Mutating a minibinder against an Xre/MbcA/ParS toxin-binding domain antitoxin from Pseudomonas

The target is the antitoxin Xre/MbcA/ParS toxin-binding domain-containing protein from Pseudomonas, and the binder is an 85-residue minibinder.

Target sequence: MAPSIANRAVLTALDRKPTEHLTHARIEELSELHVFLLVREGFELTDVQAMIALSELYSSSKLIERITGKPSRPKQGKVAESTTGRLSPIQSAIAFQYAKVLEHATTVFGTLRLAEEWLAKPCRRLDDQSPLDLAGNPVGFQVIENYLERIELGVYQ

Starting binder sequence: NDLIEEFRRIAKRFGLKDEAEDFLRELRRMAGRFISDEEFQEILEVVIKRIKKNNKSKRYARRELRVAKYALLSIRRRRRRARRR

Every structure and every outcome described here was computed; none was measured in an assay.

1. Step 1 combined four mutations in the binder, D22I/E39I/R59Q/E64F. D22, on helix 2, had no steady contact with the target. E39, on helix 3, lay against target A6. On helix 4, R59 packed on target E56 and formed a salt bridge with E116, while E64 only grazed L14. Predicted binding was essentially unchanged, so the starting design stayed the current lead. I39 now packed on N7 and F64 on L14, but Q59 held nothing steadily. A plausible reading is that the new nonpolar contacts offset the charge pairing lost at 59, though the four were never separated.

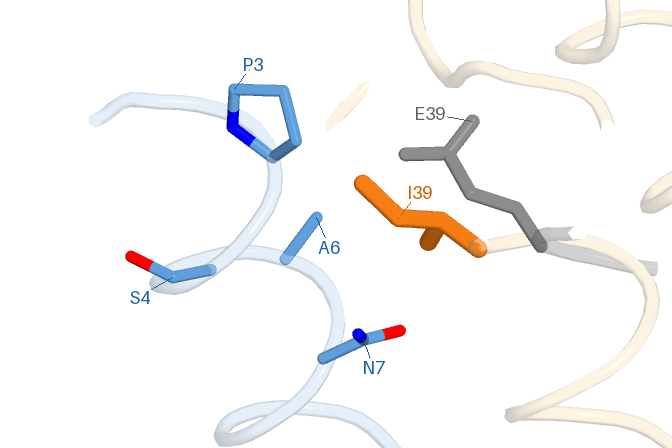
Close-up of E39I, with the old side chain in gray, the new one in orange and target residues P3, S4, A6 and N7 in blue. Dashes in these pictures mark polar contacts in a single prediction; the text follows the consensus of the predictions, so the two can differ.

2. Step 2 was a single mutation, E42Y, on helix 3. In the current lead, E42 hydrogen-bonded to target S4 and packed on N7. The variant was expected to be a weaker binder, and the lead did not change. The model gave no reliable placement for Y42, so there are no new contacts to describe. The likely reason is that a bulky aromatic ring was a poor substitute for a smaller, charged side chain beside these polar residues.

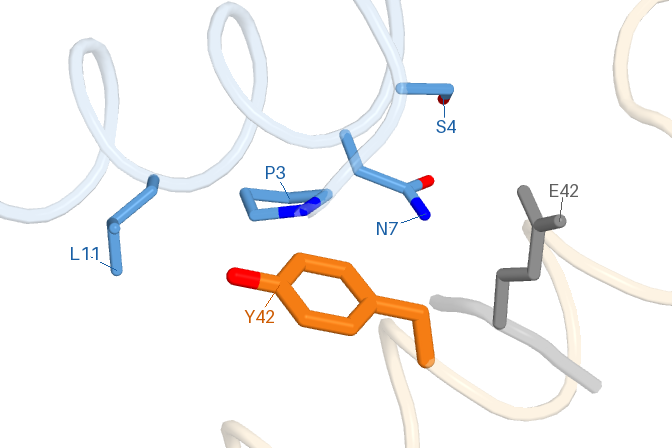
Close-up of E42Y, with target residues P3, S4, N7 and L11.

3. Step 3 paired two helix 4 mutations, V67I/R77Q. V67 sat among target L14, A53 and L54. R77 formed salt bridges with E44 and D47 and a hydrogen bond to T46. Computed binding went down, and the pair was not carried forward. With the complex not placed dependably, the new contacts are unknown. Isoleucine is larger than valine and may have been crowded, but Q77 changed at the same time, so the blame cannot be assigned.

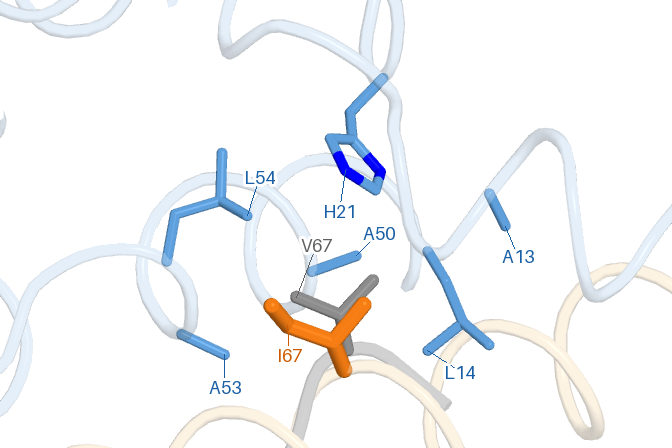
Close-up of V67I, with target residues A13, L14, H21, A50, A53 and L54.

4. Step 4 returned to the same position alone: V67T, again replacing the valine that packed on L14, A53 and L54. Predicted affinity decreased, and the current lead still stood. No trustworthy arrangement came out for T67 either. This comparison is cleaner, because threonine is close to valine in size but carries a hydroxyl group. The drop probably reflects putting a polar group where the target offers mostly nonpolar surface.

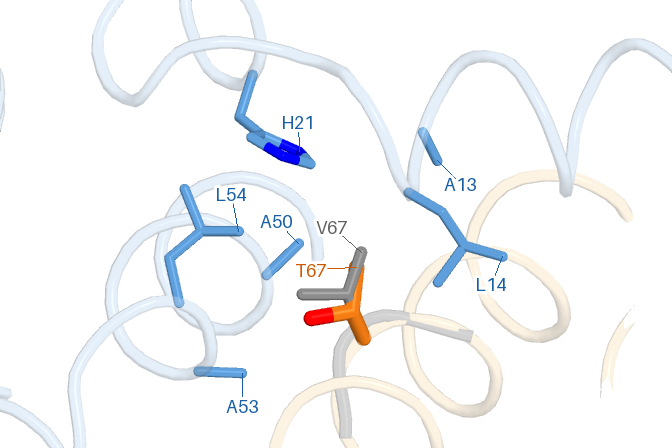
Close-up of V67T, with target residues A13, L14, H21, A50, A53 and L54.

5. Step 5 was S74R, on helix 4, where the small serine made only slight contact with target D47. Here predicted binding was greatly improved, and S74R became part of the current lead. R74 packed on H24 and hydrogen-bonded to it, although it also came near R16, which has the same charge. Since this mutation stood alone, the gain belongs to it. Most likely the long, polar arginine reached a neighbor that serine was too short to engage, and that outweighed the repulsion from R16.

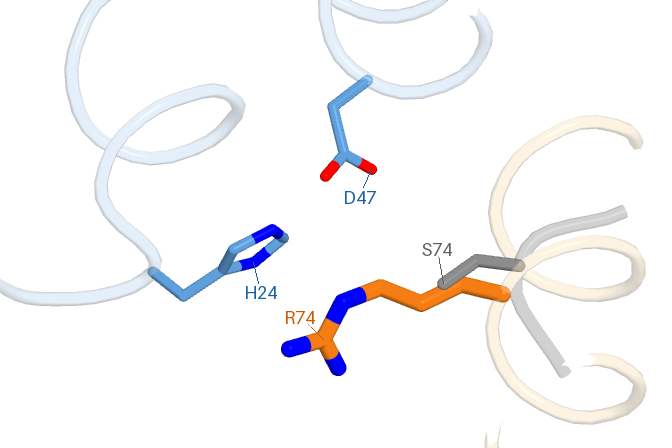
Close-up of S74R, with target residues H24 and D47.

6. Step 6 brought together E45R/V46N/R77A. E45 touched nothing steadily, and V46, also on helix 3, packed on target L11. R77 packed on E44, hydrogen-bonded to T46 and paired with D47. The triple variant was expected to be a weaker binder than the current lead, which was kept. N46 held on to L11 and added a hydrogen bond to N7, R45 found no partner, and A77 lost every steady contact. Alanine is too short and nonpolar to replace what R77 did, which may explain the drop, but the three mutations were not tested apart.

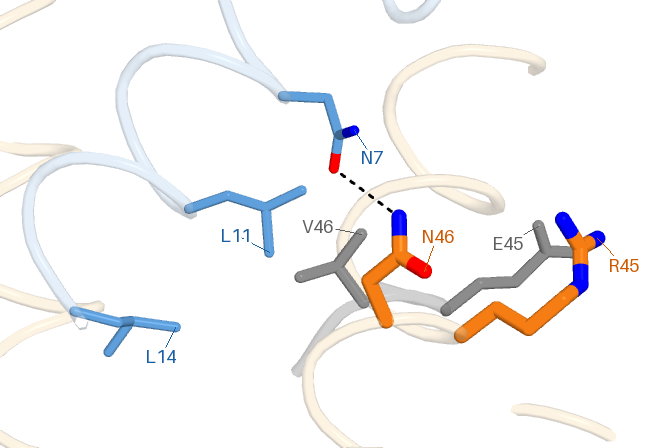
Close-up of E45R and V46N, with target residues N7, L11 and L14.

7. Step 7 made four changes, I43A/Y70K/R74P/R77K. I43, on helix 3, packed on A6 and V10. On helix 4, Y70 lay over Q49, A50 and A53, R74 held H24, and R77 engaged E44, T46 and D47. Computed binding went down sharply, and none of the four was kept. The model could not settle how this variant would sit on the target. Proline tends to break helices, so R74P is a reasonable suspect, yet three other contact residues had changed with it.

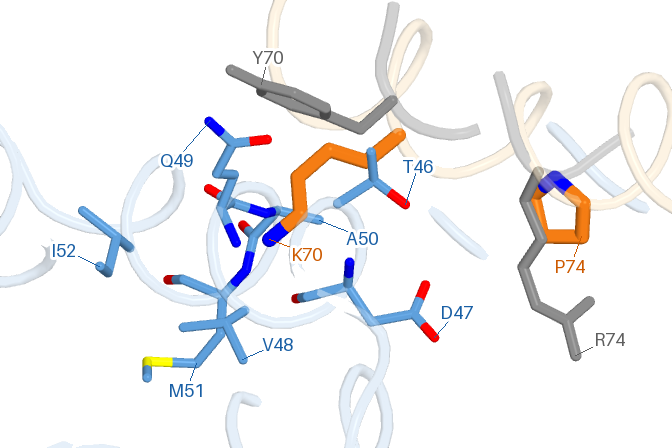
Close-up of Y70K and R74P, with the variant laid onto the earlier design's pose, and target residues T46, D47, V48, Q49, A50, M51 and I52.

8. Step 8 was E45Q/R63K. E45 still had no steady contact, while R63, on helix 4, packed on target L54. Predicted affinity increased, and both mutations joined the current lead. K63 packed on L54 just as the arginine had, Q45 remained without a partner, and nearby V67 gave up its own contact with L54. Nothing in these contacts accounts for the improvement, and the two mutations cannot be told apart.

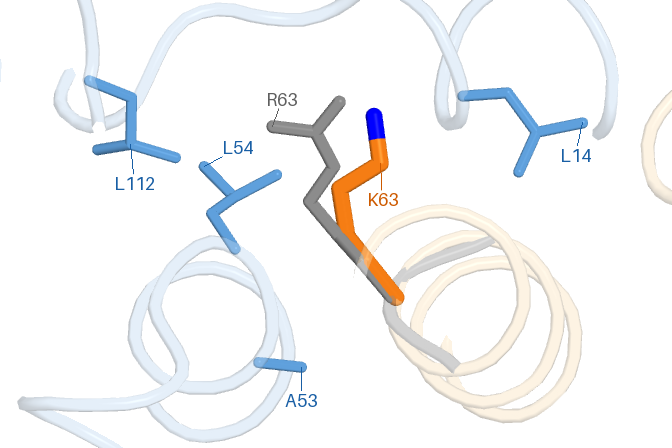
Close-up of R63K, with target residues L14, A53, L54 and L112.

9. Step 9 combined E26H/E39N/E42H/R74Y. E26 touched nothing steadily, and E39 packed on A6. E42 hydrogen-bonded to S4, including its backbone, and packed on N7. R74 packed on H24, hydrogen-bonded to it and formed a salt bridge with D47. The result was a much weaker predicted binder, and the current lead was retained. N39 now hydrogen-bonded to S4 and H42 to N7, while Y74 packed on R16 and H24. Tyrosine has no positive charge to pair with D47, a possible cause, though the change at E42 could matter as much.

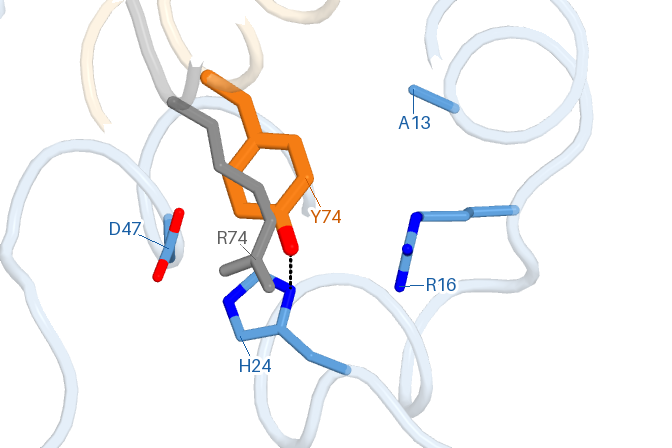
Close-up of R74Y, with target residues A13, R16, H24 and D47.

10. Step 10 was R62N/L72G, both on helix 4. R62 packed on target E56 and formed a salt bridge with it; L72 made only slight contact with V10. Predicted binding was reduced by a wide margin, leaving the lead as it was. No dependable contacts could be read for N62 or G72. Asparagine is uncharged and cannot form a salt bridge with E56, which may have contributed, but the glycine arrived in the same step.

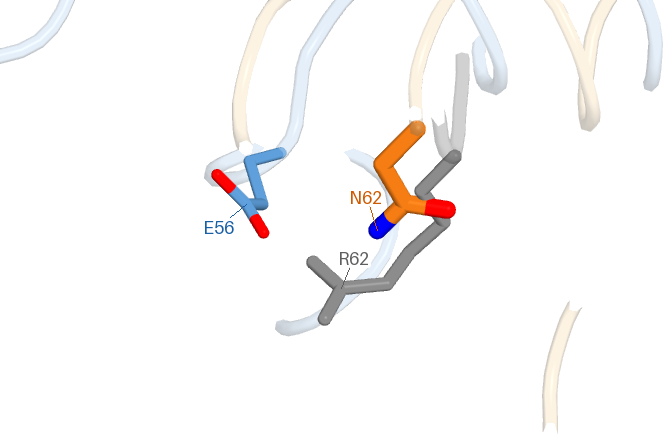
Close-up of R62N, with target residue E56.

11. Step 11 tested E42D/Y70A/R80K. E42 held S4 and N7 as before, Y70 packed on Q49, A50 and A53, and R80 had no steady contact. This variant was expected to be a far weaker binder, so all three mutations were dropped. Again the model offered no arrangement worth interpreting. Alanine removes the whole aromatic ring that covered three target residues, a likely part of the loss, although shortening E42 may also have counted.

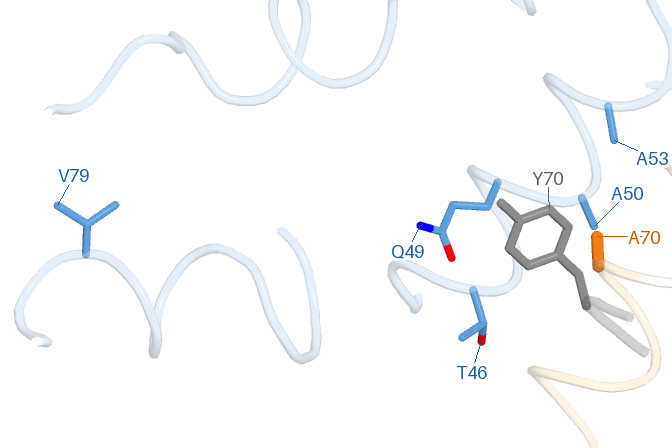
Close-up of Y70A, with target residues T46, Q49, A50, A53 and V79.

12. Step 12 put four mutations on helix 4, E64A/R66E/A71G/L73F. E64 packed on L14 and A71 on V10, while R66 lightly met A53 and S59 and L73 just reached T46. Computed binding fell heavily, and the current lead went on unaltered. A64 kept only a faint contact with L14, E66 packed on A53, G71 traded V10 for a slight touch on A13, and F73 had nothing steady. Glycine makes a helix more flexible, which could have hurt here, but the step cannot isolate it.

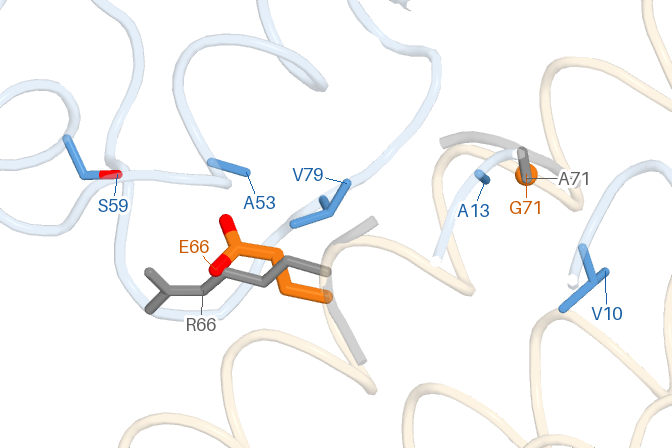
Close-up of R66E and A71G, with target residues V10, A13, A53, S59 and V79.

13. Step 13 was A71L by itself, again at the small helix 4 residue that packed on target V10. Predicted affinity decreased greatly, and A71 stayed in the lead. There was no credible placement for L71. With a single mutation the loss can be assigned to this position, and the simplest inference is size: leucine is much bulkier than alanine and probably did not fit against the target there.

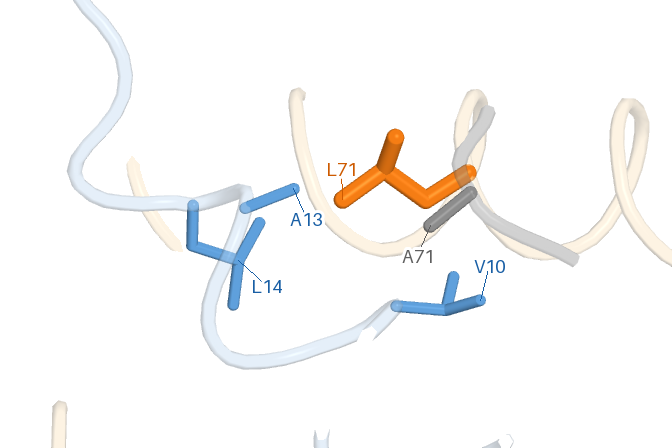
Close-up of A71L, with target residues V10, A13 and L14.

14. Step 14 joined E39R/R66K/R77L. E39 packed on A6, R66 had light contact with A53 and S59, and R77 formed salt bridges with E44 and D47 plus a hydrogen bond to T46. Predicted binding was far poorer, and the lead was not replaced. R39 had no steady contact, K66 packed on A53, and L77 packed on T84. Elsewhere, E42 lost its packing on N7 and I43 its packing on V10. Leucine's side chain cannot hydrogen-bond or carry charge, so it could not replace the polar contacts of R77, a possible factor among three.

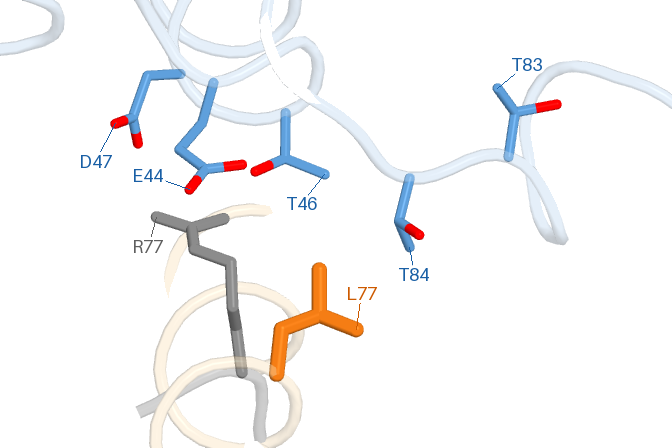
Close-up of R77L, with target residues E44, T46, D47, T83 and T84.

15. Step 15 was R29Y/E38R/R76E, on helices 2, 3 and 4 respectively. None of the three original residues had a steady contact with the target. Computed binding went up, and all three mutations entered the current lead. R38 now packed on M1 and hydrogen-bonded to the backbone of A2, while Y29 and E76 still touched nothing steadily. The longer, polar arginine probably helped by reaching the start of the target chain, though the other two may have contributed in ways the contacts do not show.

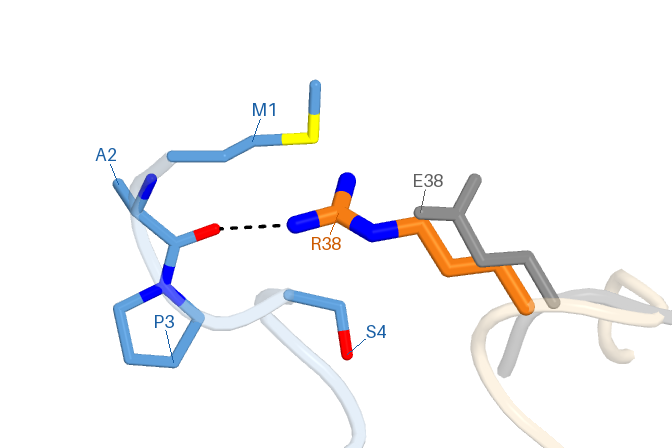
Close-up of E38R, with target residues M1, A2, P3 and S4.

16. Step 16 changed V46S/S57D/E64T/R77Q. V46 packed on L11, S57 lay in a loop away from the target, E64 packed on L14, and R77 held E44, T46 and D47. The variant was expected to be a stronger binder, and it became the current lead with all four mutations. S46 kept L11 and gained a hydrogen bond to N7, T64 still packed on L14, D57 had no contact, and Q77 exchanged its old partners for a hydrogen bond to the backbone of T83. The new polar contacts at 46 and 77 may have helped, but the gain belongs to the set.

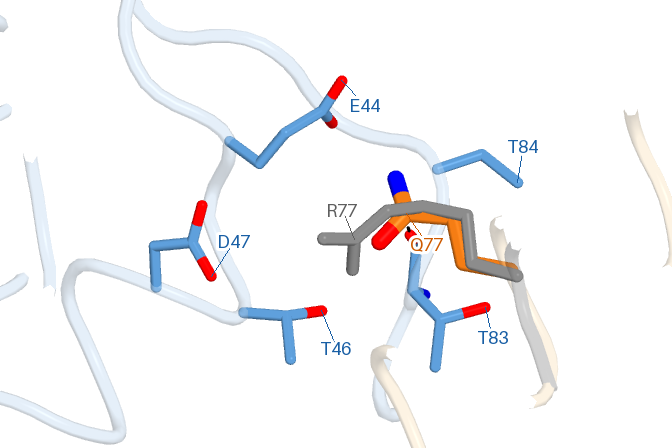
Close-up of R77Q, with target residues E44, T46, D47, T83 and T84.

17. Step 17 was D22E/Y70F. D22 had no steady contact, and Y70 packed on T46, Q49, A50 and A53. Predicted binding was about the same, so the step 16 design remained the lead. F70 still packed on Q49, A50 and A53 but no longer on T46, and E22 touched nothing steadily. Phenylalanine keeps the aromatic ring and loses only the hydroxyl group, which probably explains why so little changed.

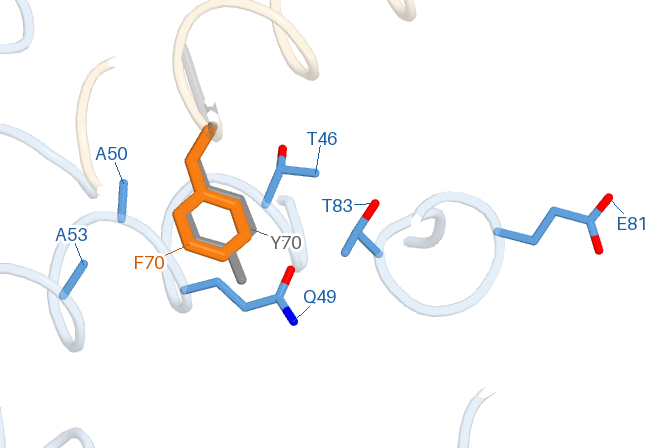
Close-up of Y70F, with target residues T46, Q49, A50, A53, E81 and T83.

The overall best was therefore the design from step 16, carrying S74R, E45Q/R63K, R29Y/E38R/R76E and V46S/S57D/E64T/R77Q. It is predicted to bind far more strongly than the starting design, and the model places it on the target with confidence.

Final binder sequence: NDLIEEFRRIAKRFGLKDEAEDFLRELRYMAGRFISDREFQEILQSVIKRIKKNNKDKRYARKTLRVAKYALLRIEQRRRRARRR

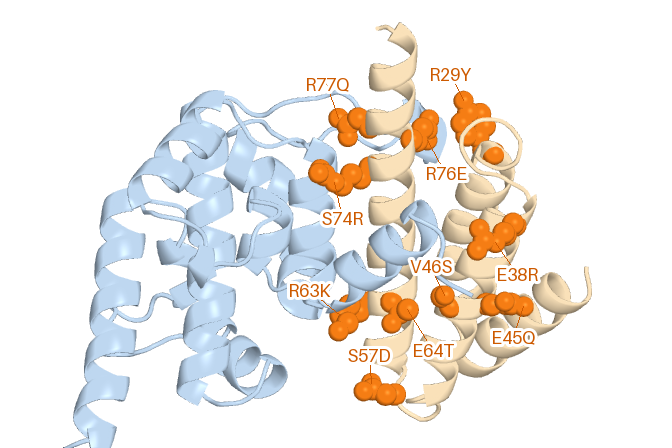
The whole final complex, with the target in pale blue, the binder in pale orange and the side chains that differ from the start as orange spheres.

What does this target want from a binder? The predictions favor two helices working together. On helix 3, they favor glutamate at 42, facing S4 and N7: tyrosine alone was worse there, and histidine and aspartate appeared only in losing combinations. I43 supplies nonpolar packing on A6, N7 and V10. A small polar residue is accepted at 46, where serine meets both N7 and L11, and R50 pairs with D15.

On helix 4, position 67 favors valine, since threonine alone was worse and isoleucine fared badly in a pair. Position 70 favors an aromatic ring over Q49, A50 and A53, and position 71 favors alanine, with leucine clearly too much. The best-supported gain is arginine at 74, near H24 and D47. R62 suits the acidic E56, though its replacement was tested only alongside another mutation. Position 77 is less settled: glutamine appeared in both a losing and a winning combination, while alanine, lysine and leucine appeared only in losing ones.

The things to avoid, then, are bulk at 71, polarity at 67 and the loss of the ring at 70. Proline or glycine within helix 4 also looks risky, though neither was tested alone.